How can an antibody grip a surface where exposed hydrophobic side chains lie among charged ones, beside a glycine-rich tail that offers mostly backbone? That is the problem posed by the molybdopterin synthase sulfur carrier subunit from Neoptera.

Target sequence: MSCGDTEKKKINIRILFFAKSRELAGLDEASFGLESSSITSLDLLGKISAAYNLEAIKTTIILAINQSYCNISEEEQLHLKEGDEIAIIPPLSGG

Starting antibody Fv: VH: QVQLVQSGAEVKKPGSSVKVSCKASGYTSTFSYTSWVRQAPGQGLEYLGYILPKINLPNYNDKFKGRVTITADKSTSTAYMELSSLRSEDTAVYYCARSEIDDSDYGMNVWGQGTMVTVSS VL: DVVMTQSPLSLPVTLGQPASISCRSSQSLVDSDGDTYLYWFQQRPGQSPRRLIYKASNRDSGVPDRFSGSGSGTDFTLKISRVEAEDVGVYYCMQSIELPFTFGQGTKLEIK

Modelled complex:
Amino acid sequence: MSCGDTEKKKINIRILFFAKSRELAGLDEASFGLESSSITSLDLLGKISAAYNLEAIKTTIILAINQSYCNISEEEQLHLKEGDEIAIIPPLSGG
Amino acid sequence: QVQLVQSGAEVKKPGSSVKVSCKASGYTSTFSYTSWVRQAPGQGLEYLGYILPKINLPNYNDKFKGRVTITADKSTSTAYMELSSLRSEDTAVYYCARSEIDDSDYGMNVWGQGTMVTVSS
Amino acid sequence: DVVMTQSPLSLPVTLGQPASISCRSSQSLVDSDGDTYLYWFQQRPGQSPRRLIYKASNRDSGVPDRFSGSGSGTDFTLKISRVEAEDVGVYYCMQSIELPFTFGQGTKLEIK
Repeated sequence: MSCGDTEKKKINIRILFFAKSRELAGLDEASFGLESSSITSLDLLGKISAAYNLEAIKTTIILAINQSYCNISEEEQLHLKEGDEIAIIPPLSGG
Repeated sequence: QVQLVQSGAEVKKPGSSVKVSCKASGYTSTFSYTSWVRQAPGQGLEYLGYILPKINLPNYNDKFKGRVTITADKSTSTAYMELSSLRSEDTAVYYCARSEIDDSDYGMNVWGQGTMVTVSS
Repeated sequence: DVVMTQSPLSLPVTLGQPASISCRSSQSLVDSDGDTYLYWFQQRPGQSPRRLIYKASNRDSGVPDRFSGSGSGTDFTLKISRVEAEDVGVYYCMQSIELPFTFGQGTKLEIK
């Protein structure tokens, strides 16, 4: 087989919603499917915001991945794993 | 309802460190945050930073970054604030404050009783 | 940092009369979600701060209805419709639109 010896791996991540994002999403946490384990943080934020009614606060959200702050980038790829933890931390964190 | 009980008063020498504890009792949510605020004698309120205990992730006022460390122990429902390289200007009452469950605004609606830290030679 | 400026810094009031405290921010406290991230706290002598008002105009549970908050954008007011003896203390506004959260200087309310 000349094709298919590597394929993008579908994964499920765990999203934690804090503060306003918890109110808007109506959830404390969710399991979220990604079609690929490789994604930019900007694209990840965009997908989560669209799925959980967060568009109004999207530009002020801080992401943390596995308990570490994540800078939002449209260029740098994240390499996520099954069960990775994504925290949505809205306006309080302004930094 | 949530109550926050802080550790007792401390007298410290310049150059040393202090660690203040803040234990939450009653009904608590790990999805809220715990903030630290100080008040020098006769002065106003000054924000130090917060922690999200569920993910043990702190955020600091840049004024204190490098000297302040905020941690949490979920098993004991206790947050800690440690301030190092103490100076006389650090003499203040240190407060912890927290939101109740489902408070979406981070608004510091429950406060500890305060911990007096005196820095003198 | 967002600067919060309170006036007056000292407010002597006759019992039963209204009181009004002003707070001005150096930038808008209204976020894209339409909420206003302005809070009022009361600190009675010898006590910890107590939140009175959240998001500019919402009274906390257990806060008497003689307290009201108003304003938007950068200019805010805390009003006490009829001052009682228990209202003595220092009042602070705070913003949470961006870190670090910042407080006004405080307004000391006294009965004269």

Every structure and binding outcome here comes from computation rather than experiment. Numbering is sequential along each chain; antibody residues are marked heavy or light, and all others belong to the target. Each mutant is built on, and compared with, the best design so far, called the reference.

## Heavy Tyr50 and light Asp33

Heavy Tyr50 rests against target Leu92, while light Asp33 touches Ile57 and forms a salt bridge with Lys20. If heavy p.Tyr50Arg and light p.Asp33Tyr were the only differences from the reference, would binding remain the same?

No, predicted binding falls sharply. No reliable pose emerges, and neither mutation can be blamed alone.

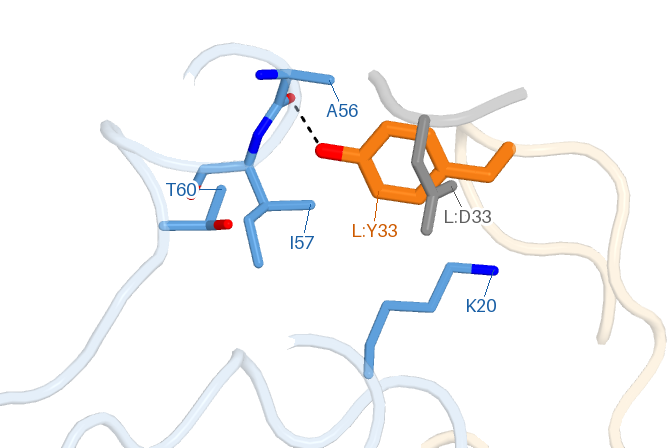
Light p.Asp33Tyr is shown with the old side chain gray, the new one orange, and target Lys20, Ala56, Ile57 and Thr60 blue. Throughout, dashed lines are the polar contacts of just the one model drawn; a bond that most other predictions lack is treated as absent in the text.

## Light Asp31

In CDR-L1, light Asp31 grazes target Thr60. Does light p.Asp31Leu lose or gain affinity?

It gains predicted affinity and becomes the reference. The leucine packs against Thr60 and Pro91, which probably suit a hydrocarbon better than a carboxylate.

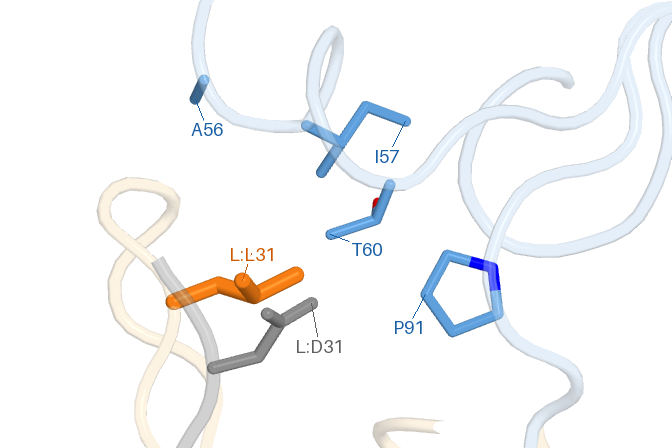
Light p.Asp31Leu appears with target Ala56, Ile57, Thr60 and Pro91.

## Light Tyr37

Light Tyr37 brushes target Lys20, Pro91 and Leu92. Does light p.Tyr37Arg retain, exceed or fall short of the reference's binding?

It falls short in the model. The arginine only skims Leu92, and light Leu31 loses Thr60. A positive charge may be unwelcome near Lys20.

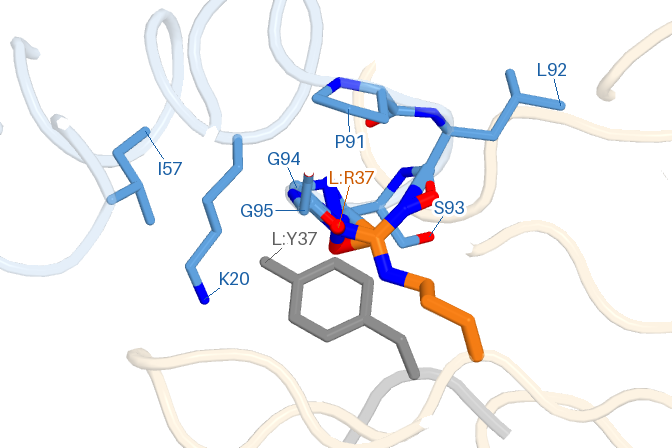
Light p.Tyr37Arg appears with target Lys20, Ile57 and Pro91 through Gly95.

## Heavy Tyr50

From CDR-H2, heavy Tyr50 leans on target Leu92. Would heavy p.Tyr50Met leave the antibody binding any differently?

Yes, it is predicted to bind more weakly. Methionine finds no lasting contact, suggesting that a flexible chain cannot replace the ring's broad face.

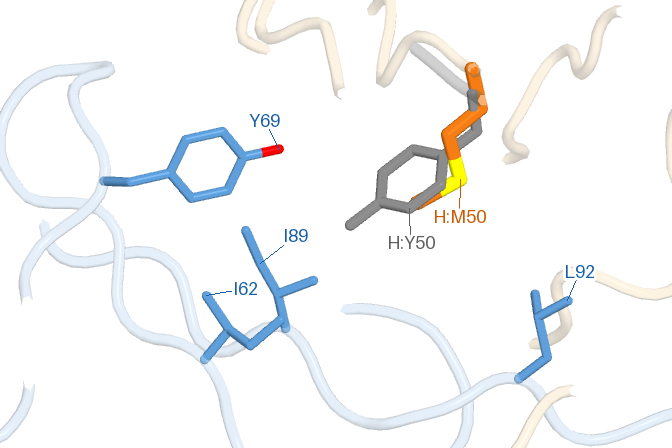
Heavy p.Tyr50Met appears with target Ile62, Tyr69, Ile89 and Leu92.

## Heavy Ile55

Heavy Ile55, also in CDR-H2, lies against target Phe18 and Gln67. With heavy p.Ile55Glu as the only change, would binding stay the same?

No, computed binding drops steeply, with no dependable pose. Burying a charge against Phe18, near acidic Glu85, is probably costly.

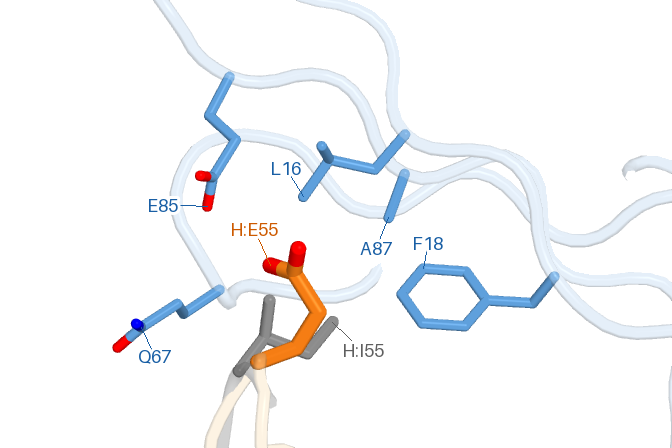
Heavy p.Ile55Glu appears with target Phe18, Gln67 and Glu85.

## Heavy Asp103

In CDR-H3, heavy Asp103 just reaches target Arg22. Is affinity lost or gained with heavy p.Asp103Ile?

Neither: predicted affinity is about the same, and the reference stays. Isoleucine makes no persistent contact, so this position seems to contribute little in this pose.

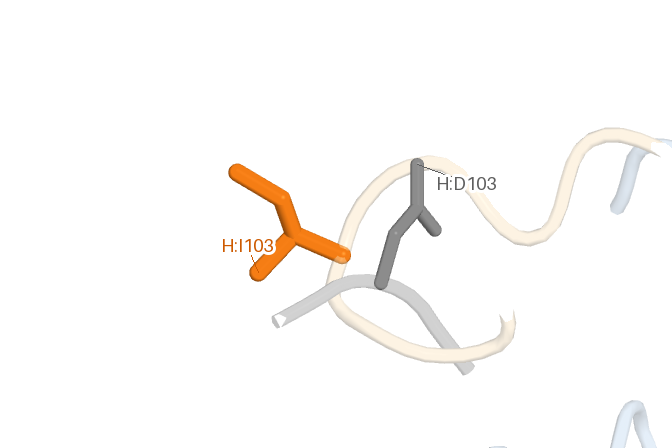
Heavy p.Asp103Ile is shown with no target residue close enough to draw.

## Heavy Ile55 again

Heavy p.Ile55Asp replaces the side chain covering target Phe18 and Gln67. Does this mutant match, exceed or fall short of the reference?

Its predicted binding falls far short, and its pose is uncertain. Acids of either length fare badly, pointing to charge and lost hydrophobic packing rather than reach.

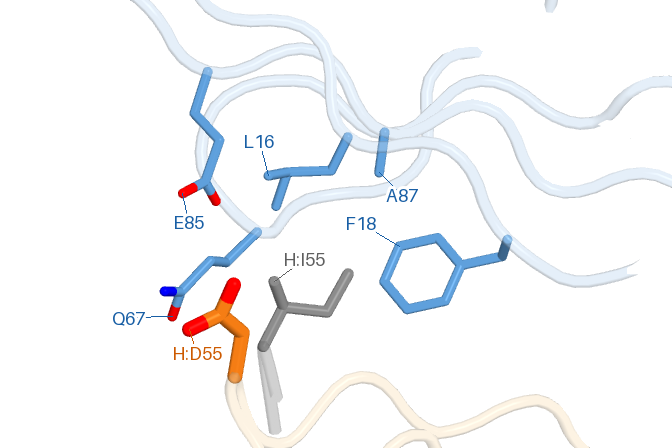
Heavy p.Ile55Asp is laid onto the earlier design's pose, with target Phe18, Gln67 and Glu85.

## Heavy Tyr33

In CDR-H1, heavy Tyr33 contacts target Phe18, Ala19, Ile89 and Leu92. Would heavy p.Tyr33Lys make any difference to binding?

Essentially none is predicted, so the reference keeps tyrosine. The lysine hydrogen-bonds to Ser93, and the light chain gains packing on Pro91 and Leu92, perhaps offsetting the lost ring.

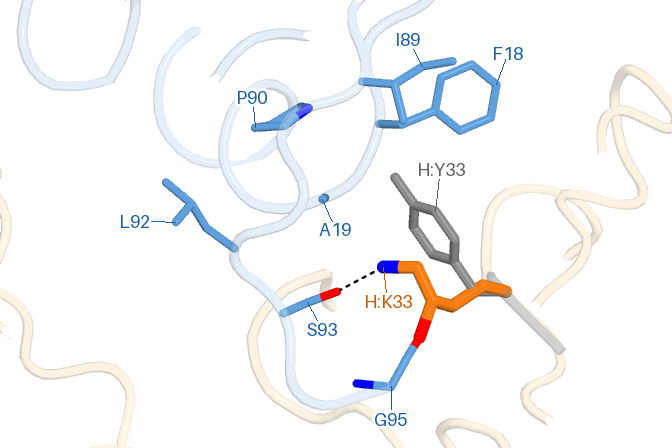
Heavy p.Tyr33Lys appears with target Phe18, Ala19, Ile89, Leu92 and Ser93.

## Heavy Tyr50 again

Heavy p.Tyr50Asp exchanges the ring touching target Leu92 for a short acid. Would binding remain the same?

No, it is expected to decrease greatly, and no trustworthy pose results. As with methionine, losing the ring probably hurts, and charge beside Leu92 may add to the cost.

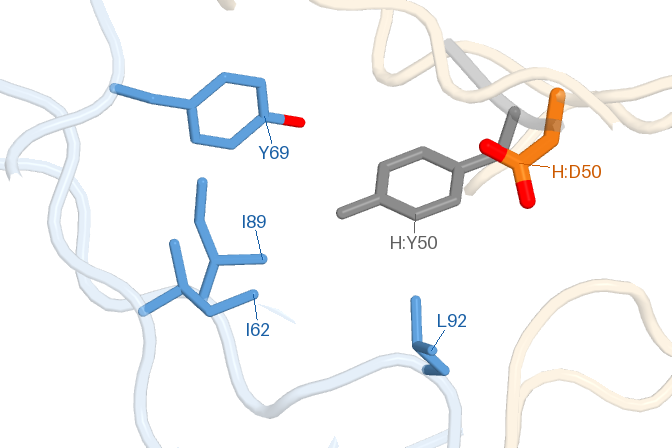
Heavy p.Tyr50Asp appears with target Ile62, Tyr69, Ile89 and Leu92.

## Heavy Phe31 and Gly107

Heavy Phe31 in CDR-H1 meets target Phe18, Arg22 and Asp28, while heavy Gly107 in CDR-H3 skims the tail, Ser93 through Gly95. Do heavy p.Phe31Tyr and p.Gly107Glu together lose or gain affinity?

They gain predicted affinity, and both enter the reference. The pose shifts: the tyrosine keeps Arg22 and Asp28, the glutamate grazes Ser93, and heavy Tyr33 gains hydrogen bonds to the tail's backbone. The added hydroxyl may suit its charged neighbours, but neither mutation is tested alone.

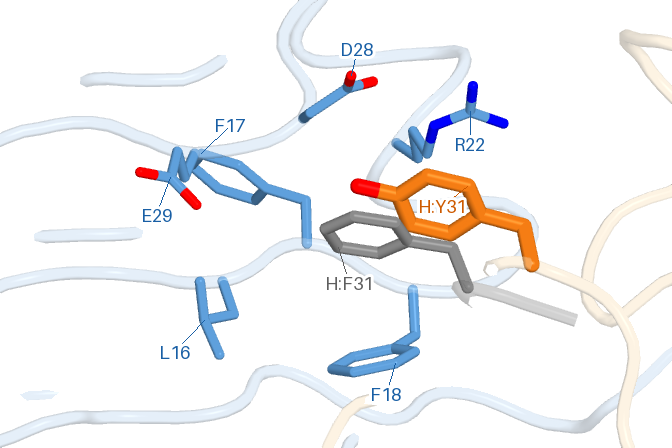
Heavy p.Phe31Tyr appears with target Phe18, Arg22 and Asp28.

## Heavy Ile101

Heavy Ile101 in CDR-H3 sits against target Phe18 and Ala19, and its backbone hydrogen-bonds to that of Ser93. Does heavy p.Ile101Tyr retain, exceed or fall short of the reference's binding?

It exceeds it in the model and becomes the reference. Tyrosine keeps the same contacts, and heavy Leu52 regains Phe18, which it lost when the pose shifted. The larger ring may fill this hydrophobic patch better.

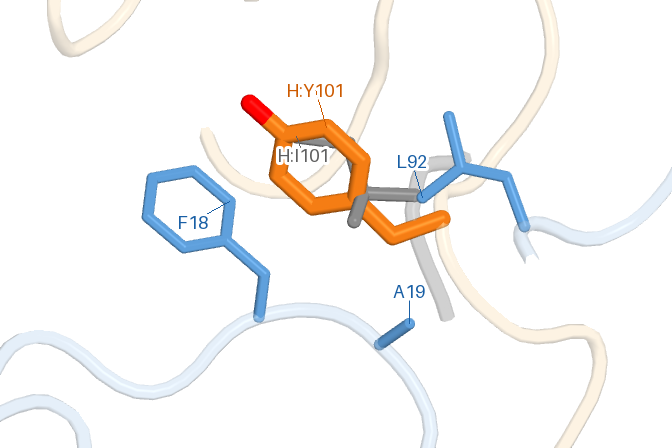
Heavy p.Ile101Tyr appears with target Phe18, Ala19 and Leu92.

## Heavy Asp103 and Asn109

Heavy Asp103 now hydrogen-bonds to target Ser93, and heavy Asn109 brushes Gly95. Would heavy p.Asp103Arg with p.Asn109Asp alter binding?

Yes, it is predicted to be much weaker. In a shifted pose, the arginine merely grazes Glu23, the new aspartate has no stable partner, and heavy Tyr101 loses its backbone bond to Ser93. A loosened hold on the tail is a likely cause.

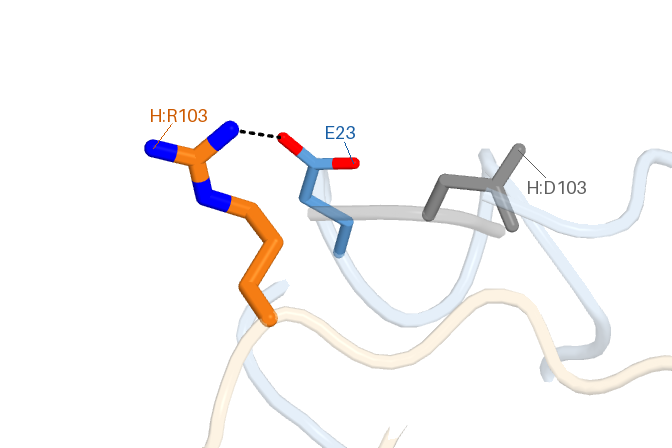
Heavy p.Asp103Arg appears with target Glu23, the old binder laid onto the new pose.

## Heavy Pro58 and light Tyr39

The backbone of heavy Pro58 hydrogen-bonds to target Tyr69, while light Tyr39 packs against and hydrogen-bonds to Ser93 and Gly94. With heavy p.Pro58Phe and light p.Tyr39Asn, would binding stay the same?

No, modelled binding decreases greatly. The pose shifts, and the phenylalanine keeps the backbone bond while the asparagine loses the tail. It may be too short, though either mutation could contribute.

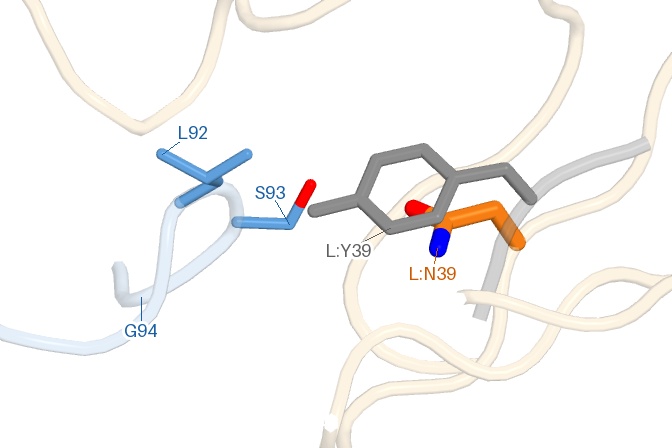
Light p.Tyr39Asn appears with target Leu92, Ser93 and Gly94.

## Heavy Tyr50 and Leu57

Heavy Tyr50 touches target Leu92, and heavy Leu57 lies along Gln67 and Tyr69. Is affinity lost or gained with heavy p.Tyr50Trp plus p.Leu57Arg?

Much predicted affinity is lost. The antibody adopts a different pose, with tryptophan against Ile62 and Leu92 and arginine against Tyr69. The bulkier pair may not fit the earlier arrangement.

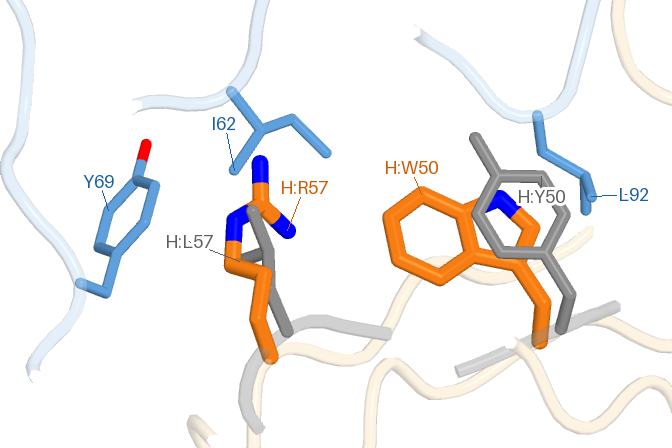
Heavy p.Leu57Arg and p.Tyr50Trp appear with target Ile62, Tyr69 and Leu92, the old binder laid onto the new pose.

## Heavy Leu52

Heavy Leu52 in CDR-H2 nestles against target Phe18 and Ile89. Does heavy p.Leu52Ile match, exceed or fall short of the reference?

Its computed binding falls far short. Isoleucine keeps the same partners, but hydrogen bonds to Asp28, Gln67 and Ser93 are lost elsewhere. Branching nearer the backbone may nudge the surrounding loops.

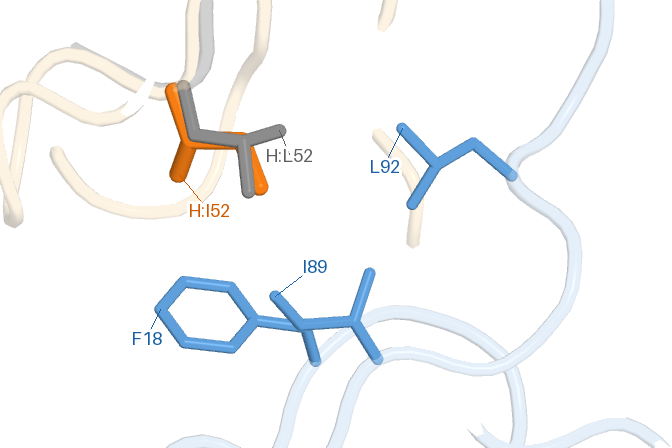
Heavy p.Leu52Ile appears with target Phe18, Ile89 and Leu92.

## Heavy Met108

Heavy Met108 in CDR-H3 has no consistent contact with the target. Would heavy p.Met108Leu leave the antibody binding any differently?

Yes, far more weakly in the model. Leucine likewise stays off the target, so direct contacts offer no explanation. Heavy Tyr33 and heavy Tyr101 lose their bonds to the Ser93 backbone, suggesting that methionine supports the loops from within.

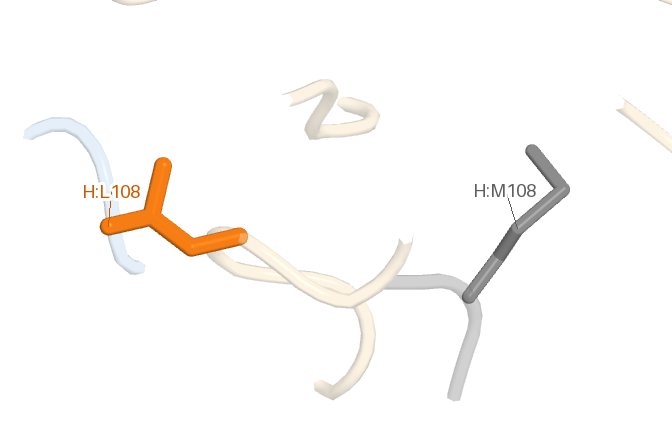
Heavy p.Met108Leu is shown with the old binder laid onto the new pose and no target residue near enough to draw.

## Heavy Asp103 and Asn109 again

Heavy p.Asp103Leu and p.Asn109His replace the residues that bond to target Ser93 and graze Gly95, respectively. Would binding remain the same?

No, predicted binding decreases. Leucine packs against Glu23 and histidine against Gly95, but heavy positions 103 and 101 lose their hydrogen bonds to Ser93. The new packing apparently does not compensate.

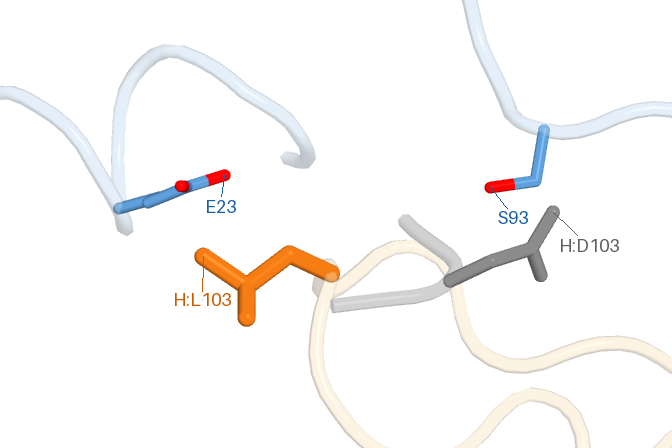
Heavy p.Asp103Leu appears with target Glu23 and Ser93.

## What the predictions favor

The best design carries light p.Asp31Leu with heavy p.Phe31Tyr, p.Ile101Tyr and p.Gly107Glu. It is predicted to bind far better than the start, with moderate confidence in its interface.

Its sequence: VH: QVQLVQSGAEVKKPGSSVKVSCKASGYTSTYSYTSWVRQAPGQGLEYLGYILPKINLPNYNDKFKGRVTITADKSTSTAYMELSSLRSEDTAVYYCARSEYDDSDYEMNVWGQGTMVTVSS VL: DVVMTQSPLSLPVTLGQPASISCRSSQSLVLSDGDTYLYWFQQRPGQSPRRLIYKASNRDSGVPDRFSGSGSGTDFTLKISRVEAEDVGVYYCMQSIELPFTFGQGTKLEIK

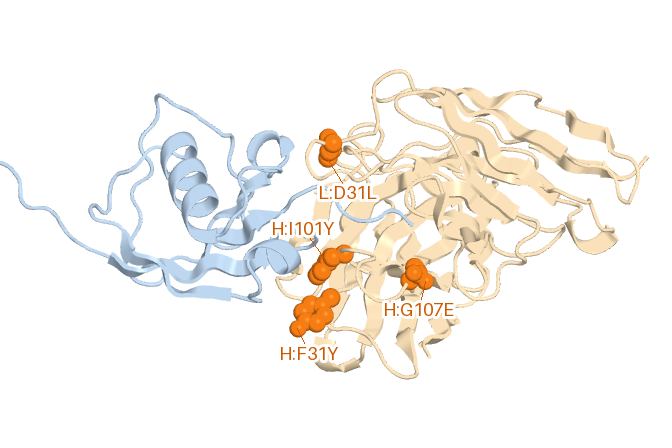
The final complex shows the target pale blue, the binder pale orange and the side chains changed from the start as orange spheres.

The predictions favor nonpolar cover for the target's hydrophobic patches: heavy Leu52, heavy Ile55 and heavy Tyr101 around Phe18, heavy Tyr50 against Leu92, and light Leu31 against Thr60 and Pro91. They also favor hydrogen bonds to the tail, supplied by light Tyr39, heavy Asp103 and the backbone of heavy Tyr101. Among the charged residues, the best model pairs light Asp35 with target Lys20 and heavy Tyr31 with target Asp28.

They disfavor acids at heavy positions 50 and 55, arginine at light position 37, and changes that release Ser93. Even conservative swaps fare badly at heavy Leu52 and heavy Met108, where exact shape seems to matter as well as hydrophobicity.